User: What chemical problem does this site on the DUF982 domain-containing protein from Labrys pose for a nanobody?

Target: MSTIPFHHPVSFRLGKGRVVVVRSVQEALDFLDNRWPEVGDDLYIAARSACLEALMDPGKAKAARYAFIDALGEAGLEPAFEFGFMAAMANSSRHRMSS

Starting nanobody: QVQLQESGGGLVQAGGSLRLSCAASGRTSGLLAMAWFRQTPGKEREFVAAITLAGGRALYADSVKGRLTISRGNAKNTVSLQMNVLKPDDTAVYYCAADDPATDSDALYWGQGTQVTVSS

The predicted pose of the binder on its target:
Amino acid sequence: MSTIPFHHPVSFRLGKGRVVVVRSVQEALDFLDNRWPEVGDDLYIAARSACLEALMDPGKAKAARYAFIDALGEAGLEPAFEFGFMAAMANSSRHRMSS
Amino acid sequence: QVQLQESGGGLVQAGGSLRLSCAASGRTSGLLAMAWFRQTPGKEREFVAAITLAGGRALYADSVKGRLTISRGNAKNTVSLQMNVLKPDDTAVYYCAADDPATDSDALYWGQGTQVTVSS
């Protein structure tokens, strides 16, 4: 089973100053299943489902990434979203071509 | 395709407040996130804030934390940026952006921008 990368990593703080970087659907699912710090709720369930869907359909990796970010917020984990997201967005062309 | 329309820009005195809004139209089913960026002449576009549309998770640039608040609007696929305690350094064109599930895209949909001018 090939690794399904996120288009941008998800970074977040776990504890005081420790930054965790999640780079793929498989890494996100591993964190959800094995390293989740508290009881999962609605967004945890949605993120796990989205990651499982992305394993079967790599075109859903971006949606899985956002669902994982939502689950992190529900769990009170502060994402370092701007590290990867800001760099990628700052380097984008001015506008996506309209069609 | 997705079209974004910003509104709410204008001239405001330092220390004042403004509320920007952005509405997405077109093929908006499945939009994942919306964001605000800003740009001053001669500088690169700067990230301001982003919010996930499903969970409402907001993220901010360090330079605006505590003063600017992004939120989902009352209408679907609408976001707003509440801007408080404005400073002259906040003067910029503010652009709305949206991310969708397209598999080939690091690119975002962009609005036309709305000018915010903060006078001292």

Advisor: The site mixes charge with nonpolar surface. One target helix presents Lys62, Tyr66 and Asp70, while Pro79, Phe81, Met86 and Met89 form a hydrophobic stretch. A binder must cover that stretch while giving buried polar groups partners. All structures and outcomes here are computed, not measured. Numbering is sequential along each chain, with no antibody scheme.

User: Is predicted binding enhanced by the nanobody substitutions L59F and D106M?

Advisor: Yes, enhanced, and this candidate becomes the parent sequence. In CDR2, Phe59 keeps leucine's contacts with target Pro79 and Phe81 and adds Ile69. In CDR3, Met106 gives up aspartate's hydrogen bond to target His8 and grazes Met89. Better nonpolar coverage may explain the gain, but neither substitution is isolated.

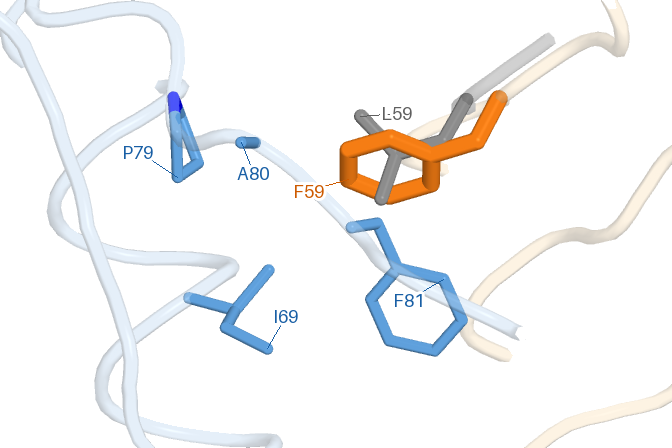
L59F beside target Ile69, Pro79 and Phe81, with the old side chain gray, the new one orange and target residues blue. In every panel, a dashed line is a polar contact in that particular model; a bond that most other predictions lack is treated as absent in the text.

User: Is it correct that R57Y outperforms that parent sequence in predicted binding?

Advisor: Correct, and it is carried forward. Tyr57 loses arginine's hydrogen bond to the backbone of target Gly73, but rests against Gly73 and takes over the Pro79 contact from binder Phe59. An uncharged side chain plausibly suits this patch better.

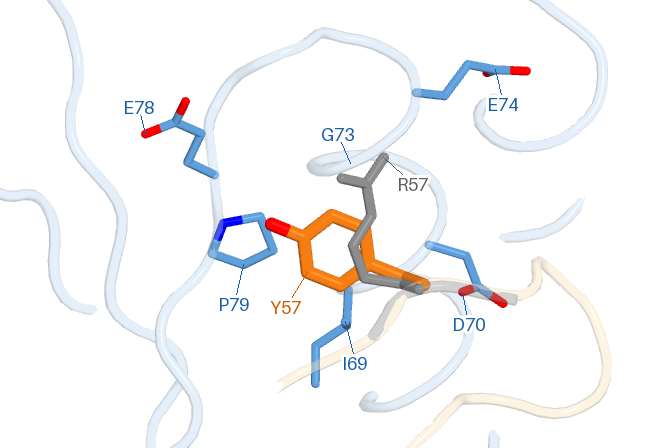
R57Y near target Gly73 and Pro79.

User: True or false: S105P is predicted to bind less tightly than the parent sequence.

Advisor: False; binding is roughly equal, so the parent stays. Either residue at this CDR3 position touches target His7, suggesting the hydroxyl is dispensable.

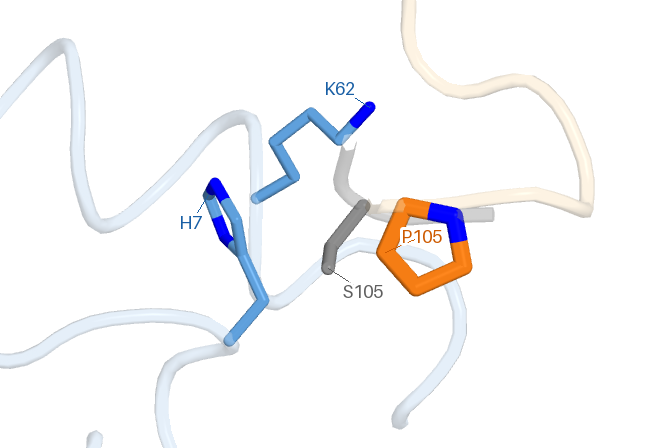
S105P near target His7 and Lys62.

User: Do G56L and Y57L together enhance modelled binding?

Advisor: No, they diminish it. Leu57 keeps the contacts with target Gly73 and Pro79. Leu56 reaches target Leu43 and Glu74, where glycine only brushed Asp70. The nanobody shifts, and its Leu32 leaves target Lys62, Ala63 and Tyr66, a loss that may outweigh the new contacts.

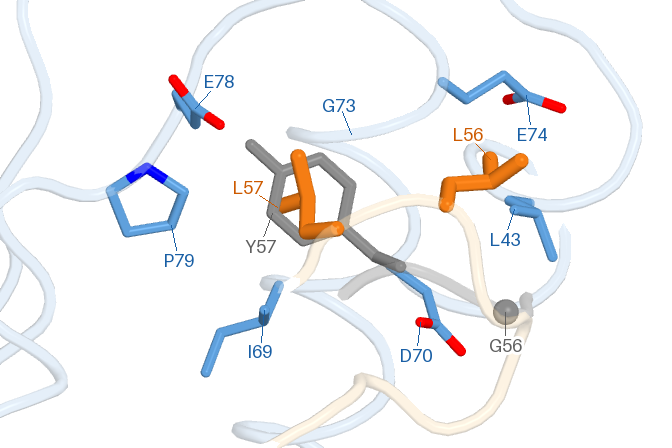
G56L and Y57L with target Leu43, Gly73, Glu74 and Pro79.

User: Is D100V expected to outperform the parent sequence?

Advisor: No, it is on par. This CDR3 residue hydrogen-bonds to target Lys62 through its backbone, which valine does equally well.

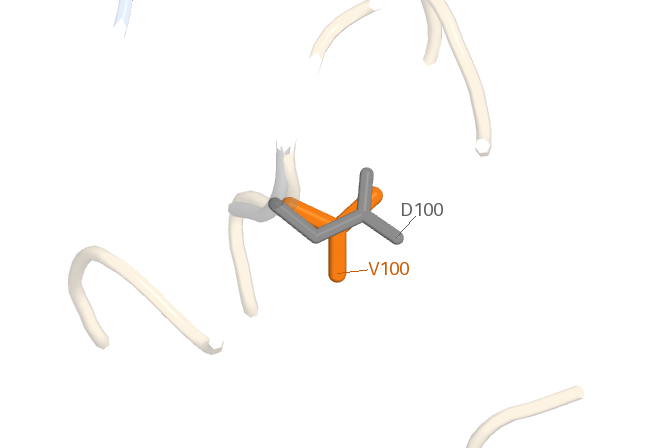
D100V, with no target residue close enough to be drawn.

User: True or false: T52K with G55N weakens predicted binding.

Advisor: True, by a large margin. In the parent, CDR2 holds target Asp70 through hydrogen bonds from Thr52 and the Gly55 backbone. The candidate has no reliable modelled placement, so its contacts are unknown. Crowding is possible, but either substitution could be responsible.

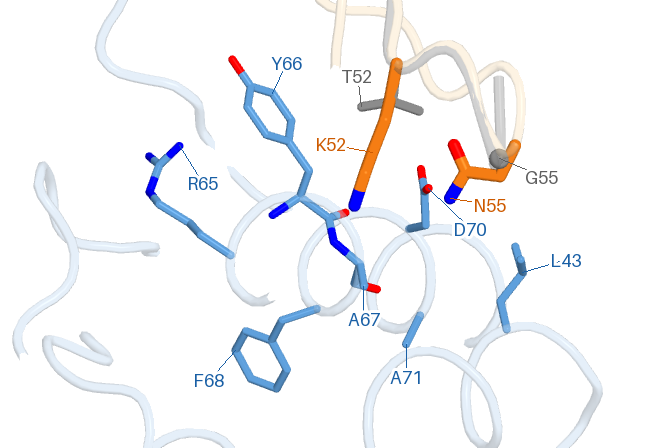
T52K and G55N laid onto the earlier pose, near target Leu43, Tyr66 and Asp70.

User: Is predicted binding enhanced by T52V with Y57N?

Advisor: No, it is essentially unaltered. Val52 still touches target Tyr66 and Asp70 but lacks threonine's hydrogen bond. Asn57 leaves target Pro79 and forms hydrogen bonds to Asp70 and the Glu74 backbone, perhaps compensating.

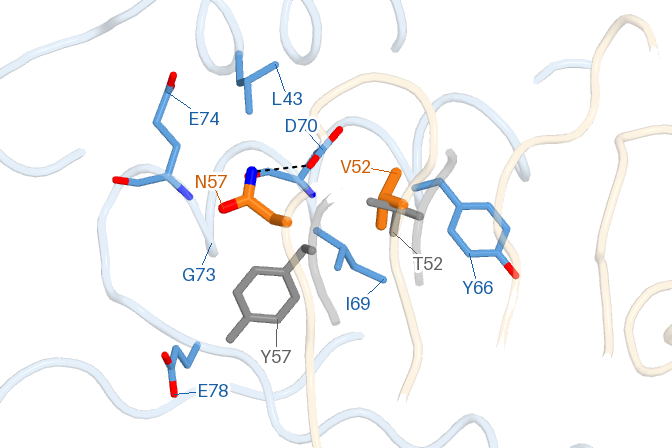
T52V and Y57N with target Tyr66, Asp70 and Glu74.

User: Would A33L with G56D be expected to beat the parent sequence?

Advisor: No, they perform alike. In CDR1, Leu33 keeps alanine's contact with target Tyr66 and adds Phe83, while binder Thr52 loses Tyr66. Asp56, like glycine, only skims target Asp70.

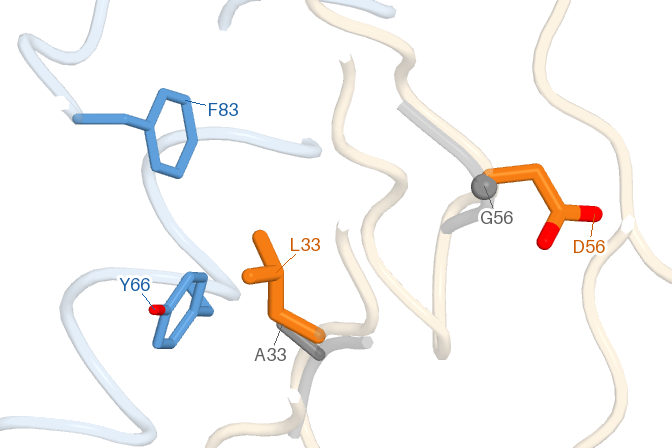
A33L and G56D with target Tyr66 and Phe83.

User: True or false: G55K with P101T binds less tightly in the predictions.

Advisor: True, far less tightly. Lys55 lies against target Leu43 and Asp70, but glycine's backbone hydrogen bond is gone, and no salt bridge replaces it. Thr101 loses proline's faint contact with target Gly59. The lost bond is the likelier cause, though the pair cannot prove it.

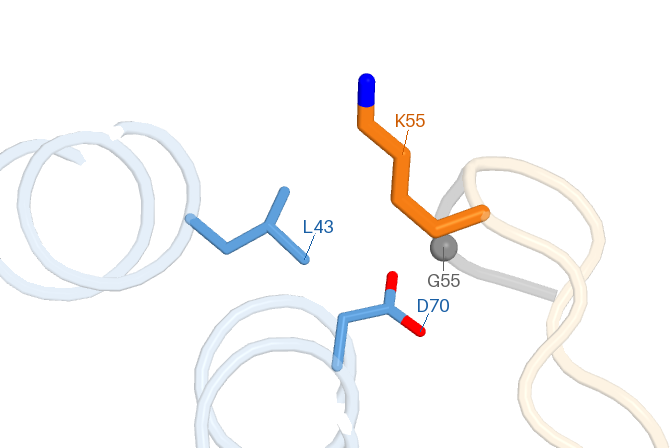
G55K beside target Leu43 and Asp70.

User: Do Y57L and D104E enhance computed binding?

Advisor: No, it is essentially unchanged. Leu57 touches target Ile69 and Gly73, leaving Pro79 to binder Phe59. Glu104 loses aspartate's marginal contact with target Lys62. Leucine seems tolerable at 57, which casts suspicion on G56L in the earlier pair.

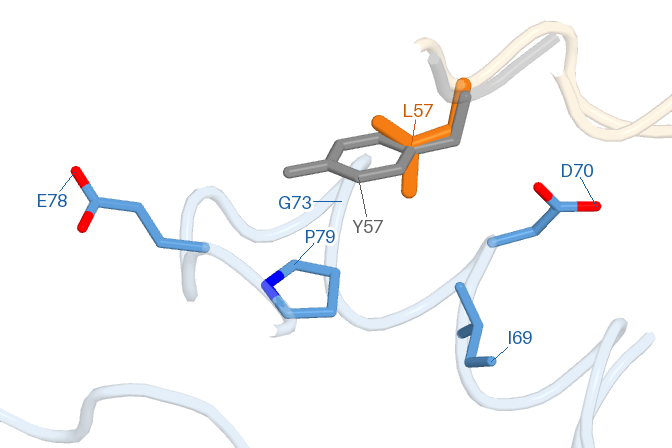
Y57L near target Ile69, Gly73 and Pro79.

User: Is it correct that L32I with F59M outperforms the parent sequence?

Advisor: Incorrect; it is predicted to underperform. Ile32 keeps target Lys62 and Tyr66 but loses Ala63. Where Phe59 meets target Ile69, Ala80, Phe81 and Phe83, Met59 retains only Phe81, and the pose shifts. A flexible chain may fit here less well than a ring, though L32I could contribute.

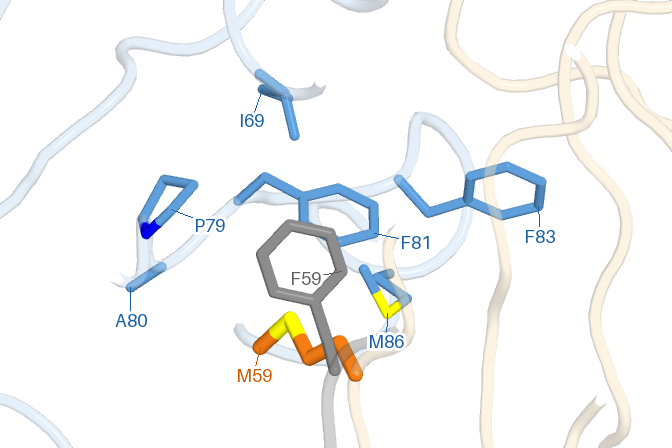
F59M with target Ile69, Ala80, Phe81 and Phe83.

User: True or false: F59Y loosens predicted binding.

Advisor: False; it is roughly equal. Tyr59 keeps target Ala80 and Phe81 but loses Ile69 and Phe83. The nanobody moves, bringing its framework Phe37 against target Phe85 and Met89, which may offset the loss.

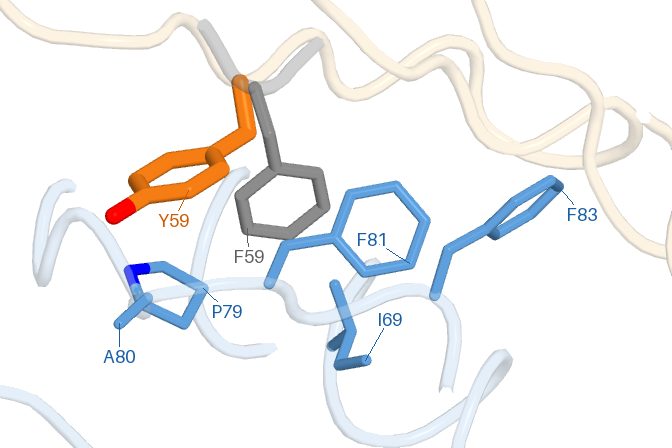
F59Y with target Ile69, Ala80, Phe81 and Phe83.

User: Is modelled binding enhanced by G55S?

Advisor: No, diminished. Ser55 touches target Leu43 and hydrogen-bonds to Asp70, but the backbone bond is lost. Glycine may allow a loop geometry that even a small side chain disturbs.

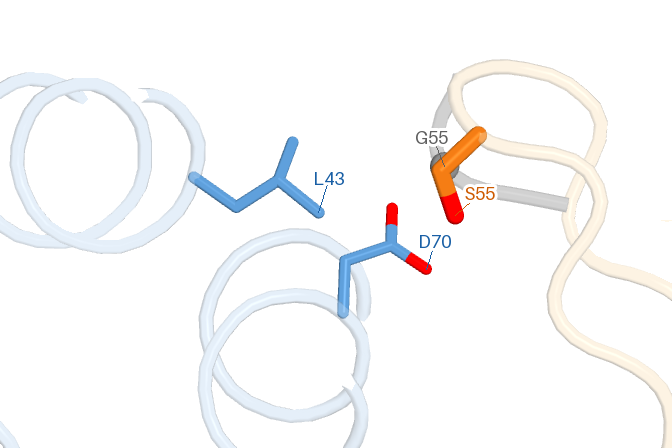
G55S beside target Leu43 and Asp70.

User: Does G55N alone outperform the parent sequence in the predictions?

Advisor: No, it falls far below. No dependable binding arrangement emerges to replace the one in which Gly55 bonds to target Asp70. This substitution is thus enough to account for the earlier result with T52K, whose own effect remains unknown.

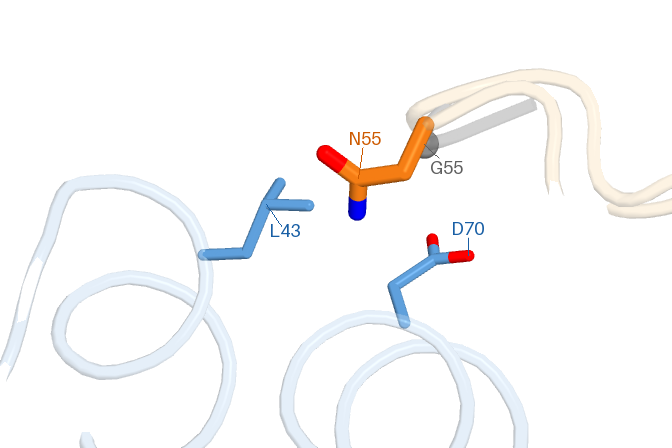
G55N laid onto the earlier pose, beside target Leu43 and Asp70.

User: True or false: L32A with D104T is expected to bind less tightly.

Advisor: False; binding is about equal. Ala32 keeps target Tyr66 but gives up Lys62 and Ala63. Binder Pro101 now touches all of these, apparently filling in. Thr104 loses the faint contact with target Lys62.

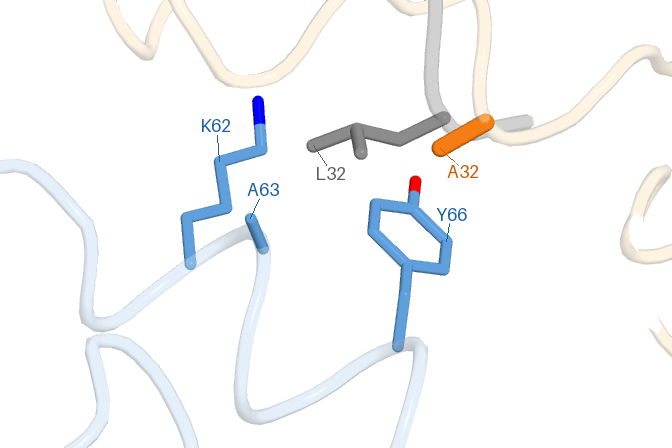
L32A near target Lys62, Ala63 and Tyr66.

User: Is predicted binding enhanced by A35W with F59W?

Advisor: Yes, and this becomes the parent sequence. Ala35 in CDR1 has no persistent target contact, whereas Trp35 reaches Met86 and Met89. Trp59 keeps only target Phe81, which binder Tyr57 also meets as the pose shifts. A broad indole against flexible methionines is a plausible source of the gain, but neither tryptophan appears alone.

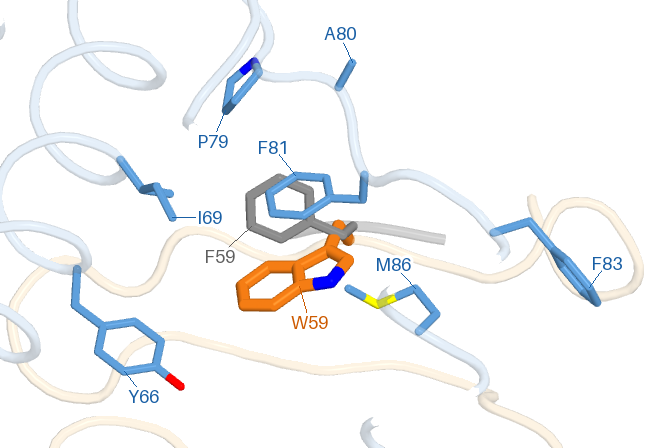
F59W with target Ile69, Phe81 and Phe83.

User: Is it correct that D99Y with T103E outperforms that parent sequence?

Advisor: Incorrect; it is predicted to do far worse, with no trustworthy pose. In the parent's CDR3, Asp99 forms a salt bridge with target Lys62 and a hydrogen bond to Tyr66, and Thr103 also hydrogen-bonds to Lys62. Disrupting this network probably matters, though the substitutions cannot be separated.

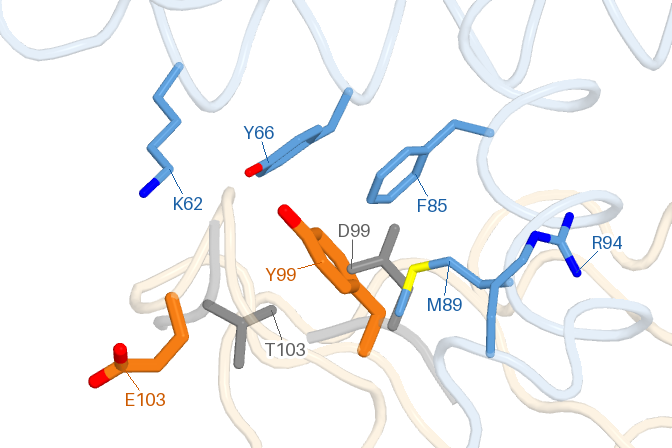
D99Y and T103E with target Lys62, Tyr66 and Met89.

User: Which design is best overall?

Advisor: The one carrying A35W, R57Y, L59W and D106M. It is predicted to bind far better than the start, with a confidently modelled interface in which Met106 now touches target His7, Phe85, Ala88 and Met89.

Final nanobody: QVQLQESGGGLVQAGGSLRLSCAASGRTSGLLAMWWFRQTPGKEREFVAAITLAGGYAWYADSVKGRLTISRGNAKNTVSLQMNVLKPDDTAVYYCAADDPATDSMALYWGQGTQVTVSS

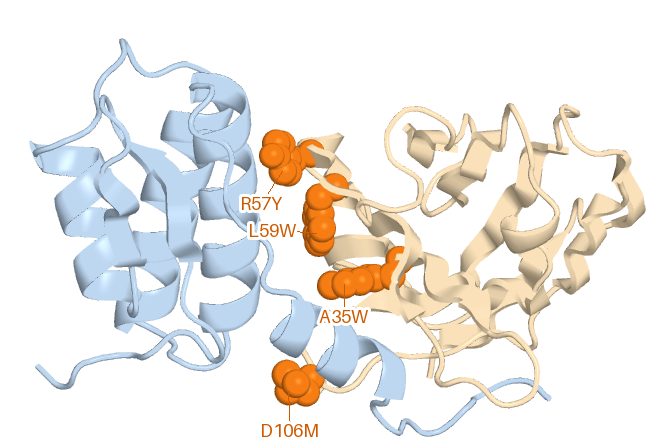
The final complex, with the target pale blue, the binder pale orange and side chains that differ from the start as orange spheres.

User: What does this target want from a binder?

Advisor: The predictions favor polar anchors beside broad hydrophobic cover. At the anchors, they favor binder Asp99 and Thr103 around target Lys62, and Gly55 with a hydrogen-bonding partner such as Thr52 at target Asp70. For cover, they favor an aromatic at binder position 59 against target Phe81, tyrosine over arginine at 57, and large nonpolar residues at 35 and 106 near target Met89, although those last two appear only in paired substitutions. Binder positions 100 and 105 accept the replacements tried, without gain.

The predictions argue most clearly against replacing binder Gly55, and more tentatively against leucine at 56, methionine at 59, or changing Asp99 and Thr103 together.